The target is an isochorismatase-like domain-containing protein. The site is a stretch of surface loops and neighbouring helices, where exposed backbone and small hydrophobic patches lie among several acidic side chains.

Target sequence: MSYTPNNGPYDALSPENAVLLLIDHQIGLMQLIDDMSPETAKNNVLGLARAAKTLGLPVILTTSRDWGPNGALVPELAALFPDSEVIRRPGVINAYRWPAFREALEATGRKKVIIAAVTDATCLSFPSLDMVLDGYEVHAVMDASGAEAPGQMVREAVVANLSKAGVNIRTWFGVVAELIADWRRDEAQGWPLATGAVHDHLPSWGYLLDTDMAYGTGRMTPPAWFKEGESEPTGRTPAVGTSAQSG

The starting design is a three-helix minibinder of 70 residues: GEEEARRRRIEADRQMYRYEFIKQQEWLEEHGIEPGDEEKIAKANQSPEFIQSQLEAAAEAKAMKDAYLA

Co-folded model of the target and the binder:
């Protein structure tokens, strides 16, 4: 690897030291989300999950009572991890207190956890508090989770309680950016994050990248819906290599 | 105002998930799986056929929501 090693004073999250925990993103439970649009929460957890997959992080998926009103795991997450076994809980609300979940986490050997869950006050909070007390560095991803009614009041109470307990309060793209650490890591692999998870799930970036590719460097044909009727930008192969490409 | 617009968006999303949940139940019924059969439901929930069916239901729900909000 040609990238600068993690050599700063902050011991950052990395694909080598963290595990992603996704708890109870189920089609019934998504309906409980009241502090943001449930589709926003799904968009963000998919961005986080896709980024973790691309970067090679271990990902642990779990559901609670998926035969009842909670419903099945959202299909988009299930489709991302077709070879992974979802840890099914019969009703234990605190996933960390379910032996199969704890065993899976311990088997990773990882001490830094990135956690997202539905809902904030319960399935996010309870395992986060236990994991901090057991010596894990916990990063709770609020915008990939979701607070039940009355929404904002619950989220504010949860953030206060978790922060007091030593849980790091995060948002999904901030975590992903920390994991990337250096865009040259992505560049060396052909931009799988910049043109994939980040493009698709951080809409401002997707629009910015599409615009730059269409008009800035001529490296991308505008989407039909964006530039219907316009000619392609100059050249089918970029006439100008970036400084990163040509050295 | 802003709070009502926010509530309307949330309710529209909830209708999408209600549709998806109904489609889940219909799929189970079509495959002879009883509501309390935890083992068969668990196997179904992770099967490629079920996942594909649910992806289609999610796309249908989104199209219906987009048409409603247009």
């Amino acid at each position: 690897m040609s990238y600068t090693p993690n050599n700063g004073p902050y011991d950052a999250l990395s694909p080598e030291n963290a595990v992603l925990l996704l708890i109870d993103h189920q089609i019934g439970l998504m309906q409980l989300i009241d502090d943001m649009s449930p589709e926003t929460a799904k968009n963000n957890v998919l961005g986080l999950a896709r980024a973790a997959k691309t970067l090679g992080l271990p990902v642990i998926l779990t559901t609670s009572r998926d035969w009842g009103p909670n419903g099945a795991l959202v299909p988009e997450l299930a489709a991302l991890f077709p070879d992974s076994e979802v840890i099914r809980r019969p009703g234990v609300i605190n996933a960390y207190r379910w032996p199969a979940f704890r065993e899976a986490l311990e088997a990773t050997g990882r001490k830094k956890v990135i956690i997202a869950a539905v809902t904030d006050a319960t399935c996010l909070s309870f395992p986060s508090l236990d994991m901090v007390l057991d010596g894990y560095e916990v990063h709770a991803v609020m915008d990939a989770s979701g607070a039940e009614a009355p929404g904002q009041m619950v989220r504010e109470a949860v953030v206060a309680n978790l922060s007091k307990a030593g849980v790091n309060i995060r948002t999904w793209f901030g975590v992903v950016a920390e994991l990337i650490a250096d865009w040259r890591r992505d560049e060396a692999q052909g931009w799988p994050l910049a043109t994939g998870a980040v493009h698709d799930h951080l809409p401002s970036w997707g629009y910015l990248l599409d615009t730059d590719m269409a008009y800035g460097t001529g490296r991308m044909t505008p989407p039909a819906w964006f530039k219907e009727g316009e000619s392609e930008p100059t050249g089918r192969t970029p006439a100008v290599g970036t400084s990163a490409q040509s050295g | 105002g802003e709070e009502e617009a926010r509530r309307r968006r949330i309710e529209a999303d909830r209708q999408m998930y209600r549709y998806e949940f109904i489609k889940q139940q219909e799929w189970l019924e079509e495959h002879g799986i009883e509501p309390g059969d935890e083992e068969k439901i668990a196997k179904a929930n992770q099967s490629p056929e079920f996942i594909q069916s649910q992806l289609e239901a999610a796309a249908e729900a989104k199209a219906m929501k987009d048409a409603y909000l247009a």

Binder helix 1 runs along the target from Ile27 to Glu39, helix 2 meets target Asp66, Trp67 and Arg88, and helix 3 covers target Ala72 and the helical segment from Pro75 to Ala79. All structures and binding effects here are computed, not measured. Each candidate is made from the parent, the best design so far, and replacements are always in the binder.

The variant with Phe21→Tyr and Ala58→Tyr has lower predicted affinity than the parent. Tyr21 lies against target Ile27, Pro69 and Gly71, as the phenylalanine does. In helix 3, Ala58 only grazes target Glu76, whereas Tyr58 reaches Lys42 and hydrogen-bonds to Glu39. These contacts do not explain the loss.

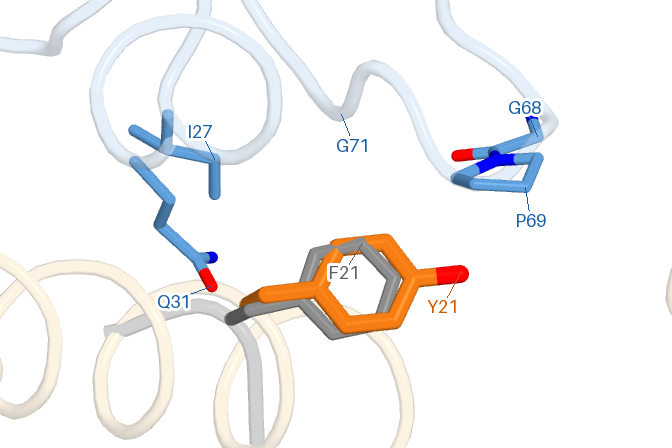
Phe21→Tyr, with the old side chain in gray, the new one in orange, and target residues including Ile27, Pro69 and Gly71 in blue. Throughout, dashed lines are the polar contacts of just the one model drawn; some don't hold up in repeat predictions, and the text doesn't count them.

The prediction for Ile10→His, Gln24→Tyr and Gln46→Lys is a loss of binding. Ile10 rests on target Asp34, Met36 and Pro38, while His10 hardly reaches Asp34. Tyr24 trades a hydrogen bond to the backbone of target Ala72 for one to that of Asp66, and Lys46 gives up an already marginal contact. A loosened helix 1 may be the cause.

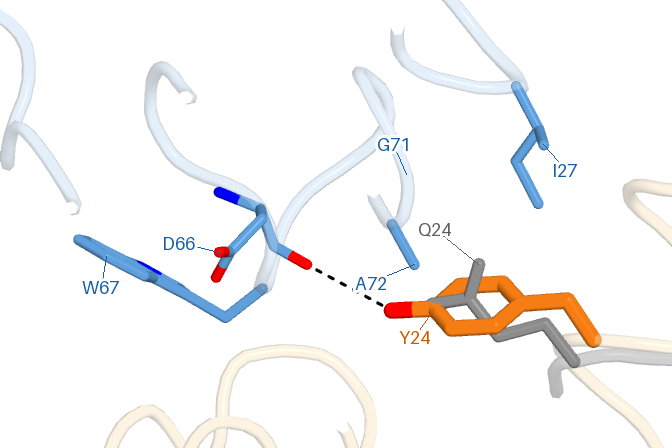
Gln24→Tyr beside target Ile27, Asp66 and Ala72.

In silico, Arg7→Lys with Arg14→Gln should lower affinity. Neither side chain at position 7 holds a lasting contact here. Arg14 forms a salt bridge with target Asp34 and hydrogen-bonds to the backbone of Gln31 and Ile33. Of these, Gln14 keeps only the Ile33 bond, so the missing positive charge is a likely cost.

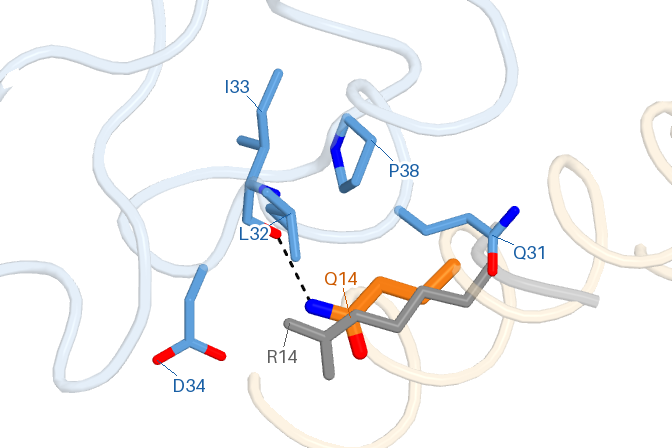
Arg14→Gln near target Gln31, Ile33 and Asp34.

Introduced together, Arg14→Ile and Gln24→Leu are predicted to impair binding. Ile14 still touches target Gln31, and Leu24 sits against target Ile27 and Ala72, but the salt bridge and backbone hydrogen bonds of the old side chains are gone. Hydrocarbon seems a poor substitute beside these polar groups.

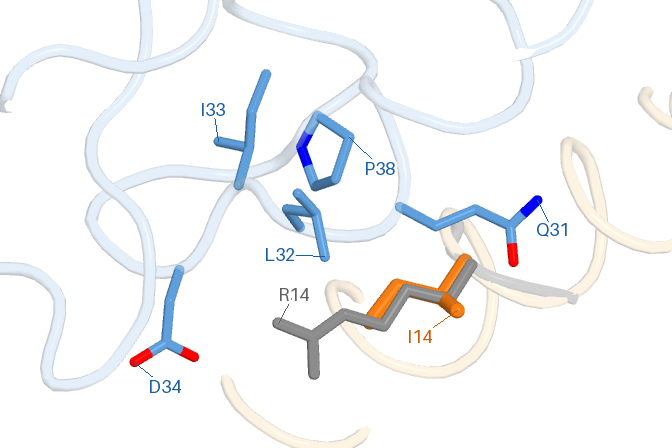
Arg14→Ile with the target segment from Gln31 to Asp34.

Computationally, the binder carrying Asp13→Ile and Arg14→Phe binds far less favorably than the parent. Asp13 hydrogen-bonds to target Ser37 and the backbone of Glu39, next to the polar contacts of binder Arg14. Neither new side chain can make such bonds, which may be why this candidate cannot be placed reliably on the target.

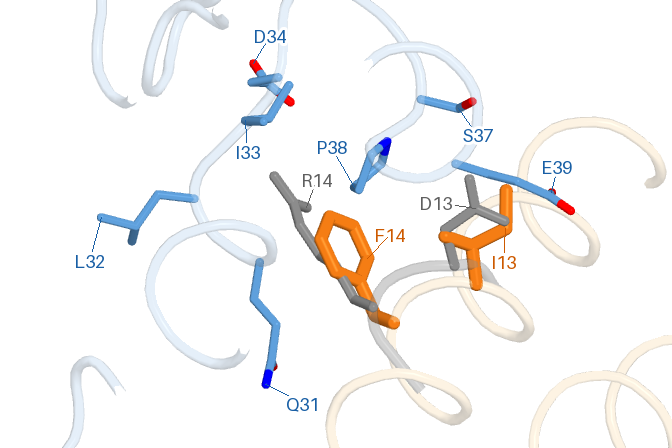
Asp13→Ile and Arg14→Phe with target Gln31, Asp34, Ser37 and Glu39.

The form with Ile10→Arg and Tyr17→His is predicted to perform far worse than the parent. Both positions normally touch target Pro38, and Tyr17 also covers target Ile27, Met30 and Gln31 and hydrogen-bonds to Glu39. No dependable binding mode emerges, so I can only infer that a charged chain and a smaller, polar ring disrupt this packing.

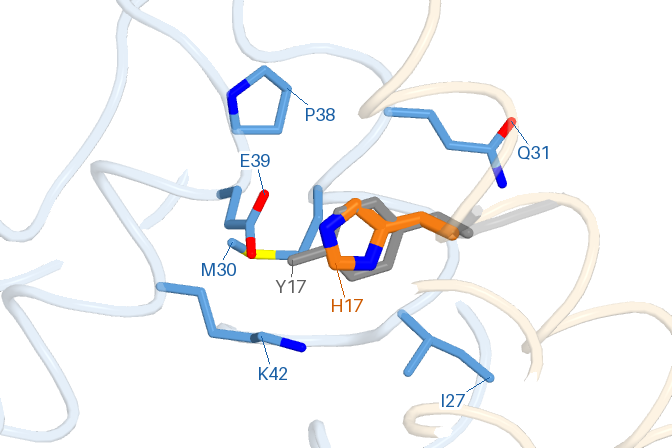
Tyr17→His among target Ile27, Met30, Pro38 and Glu39.

With Arg7→Ala and Gln46→Asn, predicted affinity is lower than the parent's. Position 7 has no stable partner before or after. Gln46 skims target Glu85, Val86 and Arg88, and the shorter Asn46 skims only Val86. Binder Asn45 also shifts its hydrogen bond from the backbone of target Asp66 to its side chain. Such small changes offer no clear explanation.

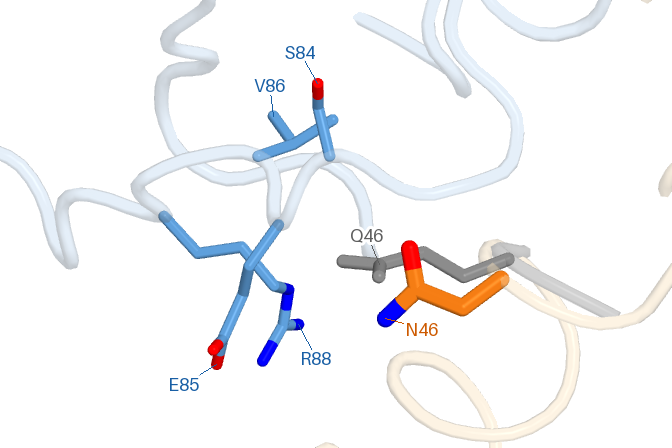
Gln46→Asn opposite target Glu85, Val86 and Arg88.

For Arg18→Gln with Phe50→Arg, the computed result is a loss of binding. Position 18 stays at the fringe of target Gln31. The Phe50 ring covers target Ala72, which Arg50 scarcely reaches, and that methyl group probably prefers a nonpolar neighbour.

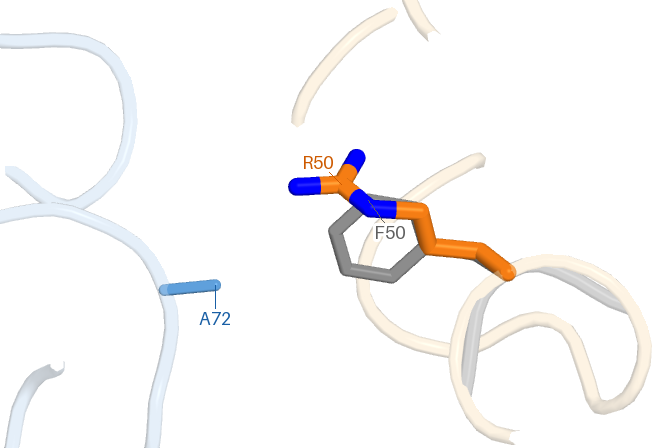
Phe50→Arg next to target Ala72.

In silico, Phe21→Tyr with Gln54→Met should leave affinity about the same, and the parent stays. Tyr21 keeps the ring's packing and adds a hydrogen bond to the backbone of target Gly68, while Met54 rests on target Pro75 as glutamine does. Binder Met16 loses target Glu39 and binder Asn45 its bond to Asp66, perhaps offsetting the addition.

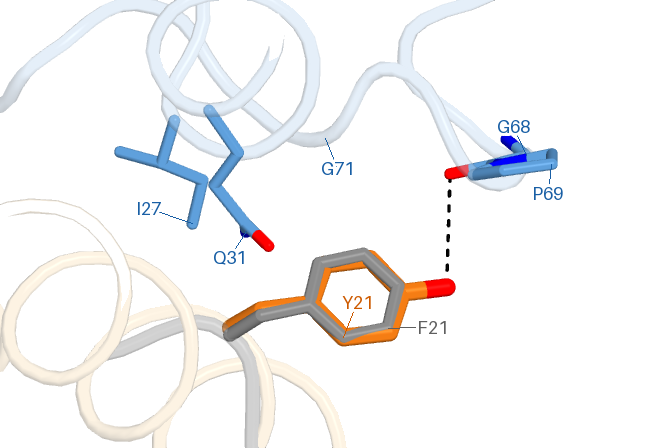
Phe21→Tyr beside target Gly68, Pro69 and Gly71.

Introduced into this binder, Arg14→Lys, Glu38→Lys and Asn45→Ile are predicted to improve binding. Lys14 gives up arginine's backbone hydrogen bonds but preserves the salt bridge to target Asp34. Lys38 lies on target Trp67, as the glutamate does. Ile45 exchanges a hydrogen bond to the backbone of target Asp66 for packing against Asp66 and Ala72. That nonpolar contact is a plausible contributor, though the replacements cannot be separated. All three pass into the new parent.

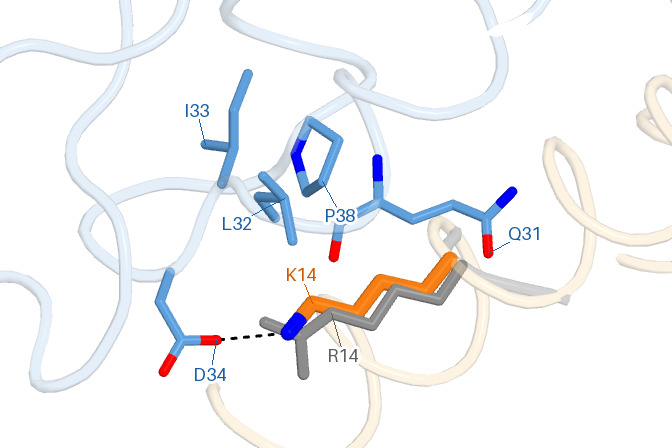
Arg14→Lys facing target Gln31, Ile33 and Asp34.

Computationally, the binder carrying Gln46→Arg and Ala58→Tyr compares favorably with the parent. Both old side chains are nearly out of reach of the target. Arg46 extends across target Val86 to the backbone of Phe81, Pro82 and Ser84, whose carbonyls are natural partners for a guanidinium group. Tyr58 hydrogen-bonds to target Glu39 and leans on Lys42. It does the same in the first candidate, which loses, so I suspect Arg46 or the changed background matters. Both replacements are carried forward.

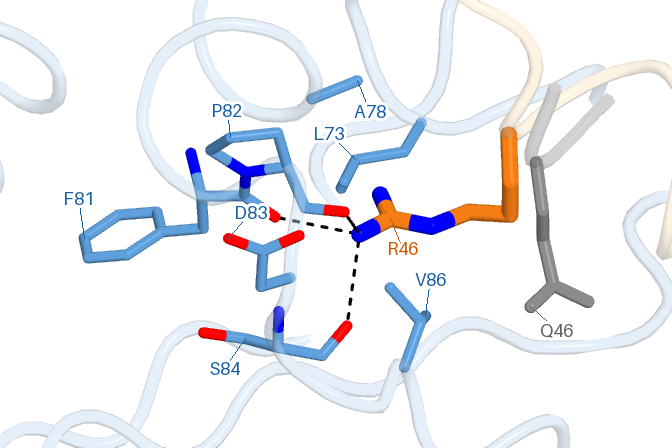
Gln46→Arg with target Phe81, Pro82, Ser84 and Val86.

Against the target, the form with Arg9→Glu and Asp13→Ser is expected to perform better than the parent. Ser13 retains the hydrogen bonds to target Ser37 and the Glu39 backbone, without aspartate's negative charge. Binder Lys62 and Lys65 now form salt bridges with that glutamate, while binder Tyr17 lets go of it. Relief of repulsion may contribute, although position 9, which formerly brushes target Ser37, now puts its own negative charge near Glu39. This candidate becomes the parent.

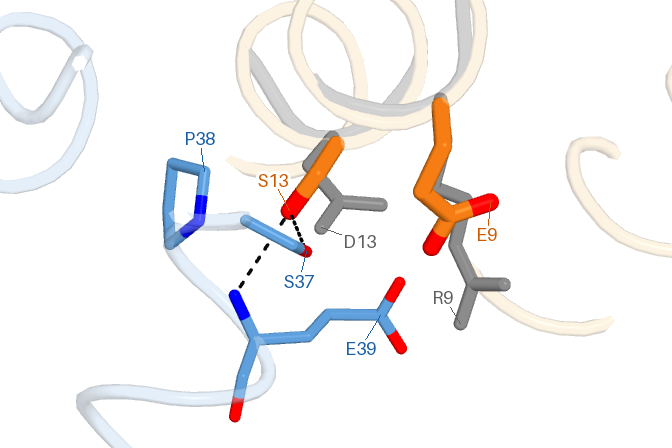
Asp13→Ser and Arg9→Glu near target Ser37, Pro38 and Glu39.

The variant with Phe21→Tyr and Tyr58→Arg has far lower predicted affinity than the parent. Tyr21 keeps the ring's contacts and adds target Ile27 and the Gly68 backbone. Arg58 forms salt bridges with target Glu39 and Glu76, but puts a positive charge beside target Lys42, where the tyrosine ring packs. Repulsion and lost packing may outweigh the new bridges.

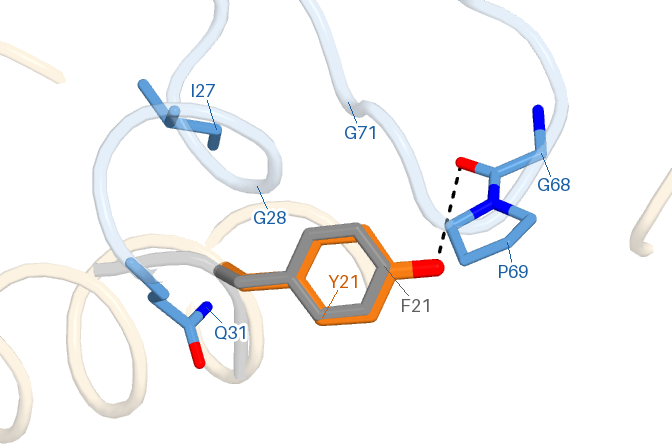
Phe21→Tyr with target Ile27, Gly28, Gly68 and Pro69.

The prediction for Glu20→Met with Phe21→Tyr is essentially no change in binding. Met20 keeps the contacts with target Ile27 and Pro75 and removes a negative charge near target Glu76. Tyr21 adds target Ile27 to its neighbours Pro69 and Gly71. The contacts leave the lack of gain unexplained, and the parent is retained.

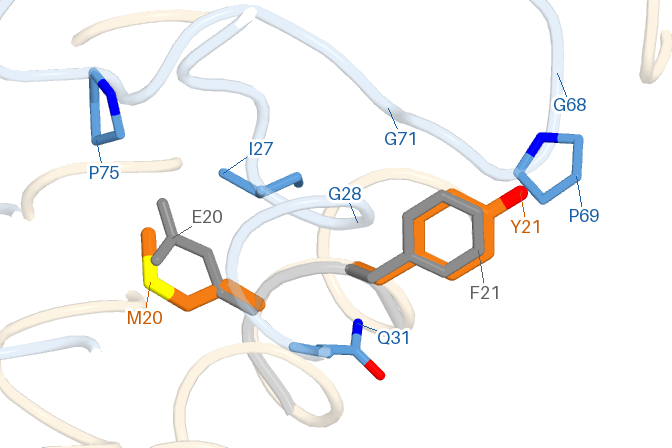
Phe21→Tyr and Glu20→Met among target Ile27, Pro69, Gly71 and Pro75.

In silico, Ser13→Lys with Leu55→Asn should lower affinity sharply. The candidate finds no convincing position on the target. Lysine is probably too long to reproduce serine's close hydrogen bonds at target Ser37 and Glu39, and asparagine is a poor stand-in for leucine against target Pro75 and Glu76.

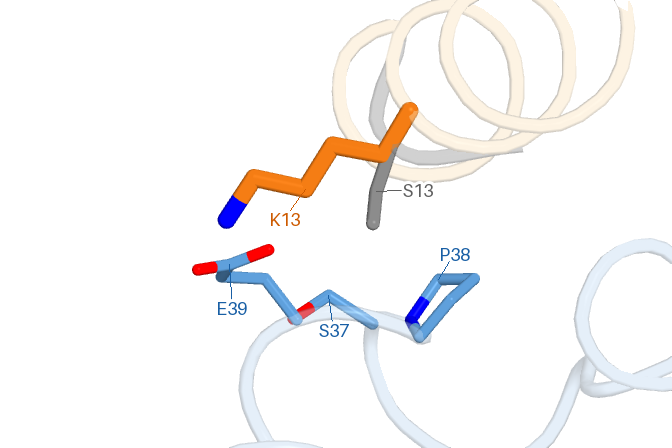
Ser13→Lys at target Ser37, Pro38 and Glu39.

Introduced together, Lys38→Ile, Phe50→Gln and Tyr58→Gln are predicted to impair binding severely. The binder shifts, and position 38 leaves target Trp67 and Arg88 for Ala78 and Val86. Neither glutamine holds on to the target, so the aromatic contacts with target Ala72 and Lys42 disappear. Those rings may help to keep the binder in register.

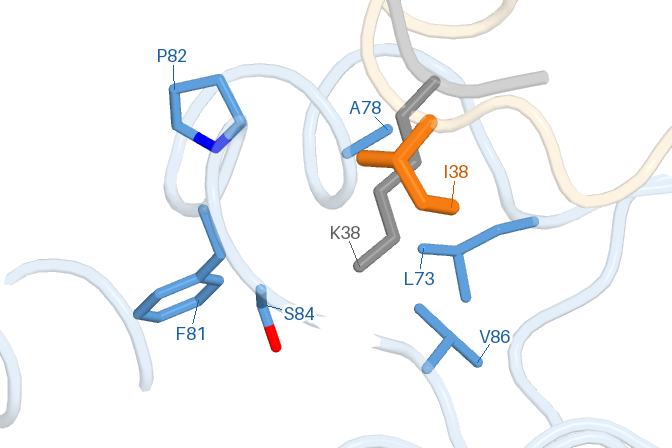
Lys38→Ile near target Ala78 and Val86, with the old binder laid onto the new pose.

Computationally, the binder carrying Lys38→Leu and Ile45→His compares unfavorably with the parent. Leu38 still rests on target Trp67, but the hydrogen bond from its backbone to target Arg88 is lost. His45 touches target Asp66 and Ala72, as isoleucine does. The missing bond or the more polar ring could be responsible.

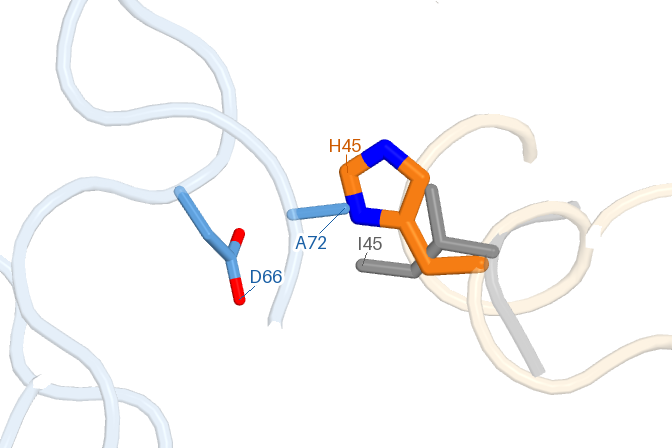
Ile45→His against target Asp66 and Ala72.

The form with Ser13→Ala, Ile45→Tyr and Phe50→Glu is predicted to perform far worse than the parent. There is no trustworthy complex to inspect. Alanine lacks the hydroxyl that bonds to target Ser37 and Glu39, and the other replacements would bring bulk and charge to the nonpolar packing around target Ala72. Any of these might unseat the binder.

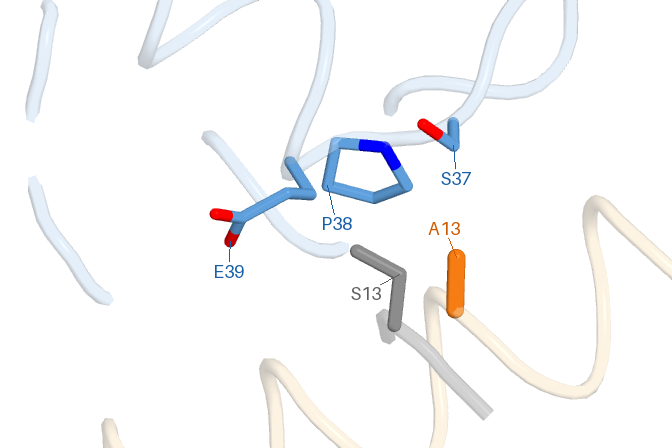
Ser13→Ala beside target Ser37, Pro38 and Glu39.

The best design overall carries Arg9→Glu, Asp13→Ser, Arg14→Lys, Glu38→Lys, Asn45→Ile, Gln46→Arg and Ala58→Tyr. It is predicted to bind far better than the starting design, and its interface is modelled with confidence.

Final sequence: GEEEARRREIEASKQMYRYEFIKQQEWLEEHGIEPGDKEKIAKAIRSPEFIQSQLEAYAEAKAMKDAYLA

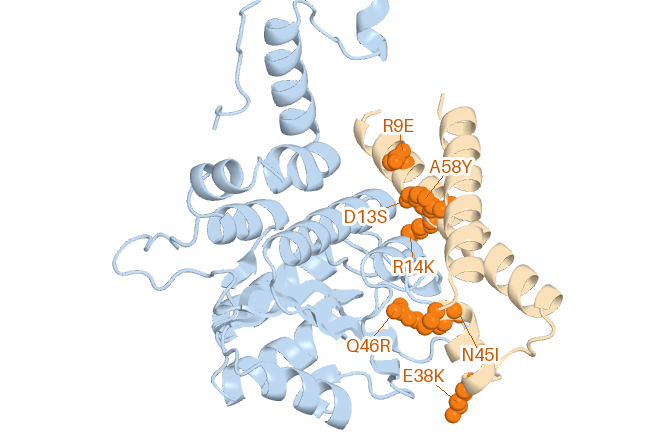
The whole final complex, with the target in pale blue, the binder in pale orange and the side chains that differ from the start as orange spheres.

Because the replacements come in groups, preferences at single positions are inferences. On binder helix 1, the predictions favor a small hydrogen-bonding side chain at position 13 for target Ser37 and the Glu39 backbone, and a positive charge at 14 for target Asp34. Around these, binder Ile10, Tyr17 and Phe21 supply packing, and Gln24 bonds to the backbone of target Ala72.

On helix 2 they favor lysine at 38 over target Trp67, an aliphatic residue at 45 against target Asp66 and Ala72, and arginine at 46 to reach the target backbone from Phe81 to Ser84. On helix 3 they favor nonpolar side chains at 50 and 55 for target Ala72 and Pro75, tyrosine at 58 between target Glu39 and Lys42, and lysines at 62 and 65 to pair with that glutamate.

The predictions argue against bulky or nonpolar residues at binder position 13, uncharged ones at 14, polar ones at 10, 50 or 55, and a positive charge at 58 beside target Lys42. Tyrosine at 21 appears in no improved candidate, even when it adds a hydrogen bond, so phenylalanine is enough there.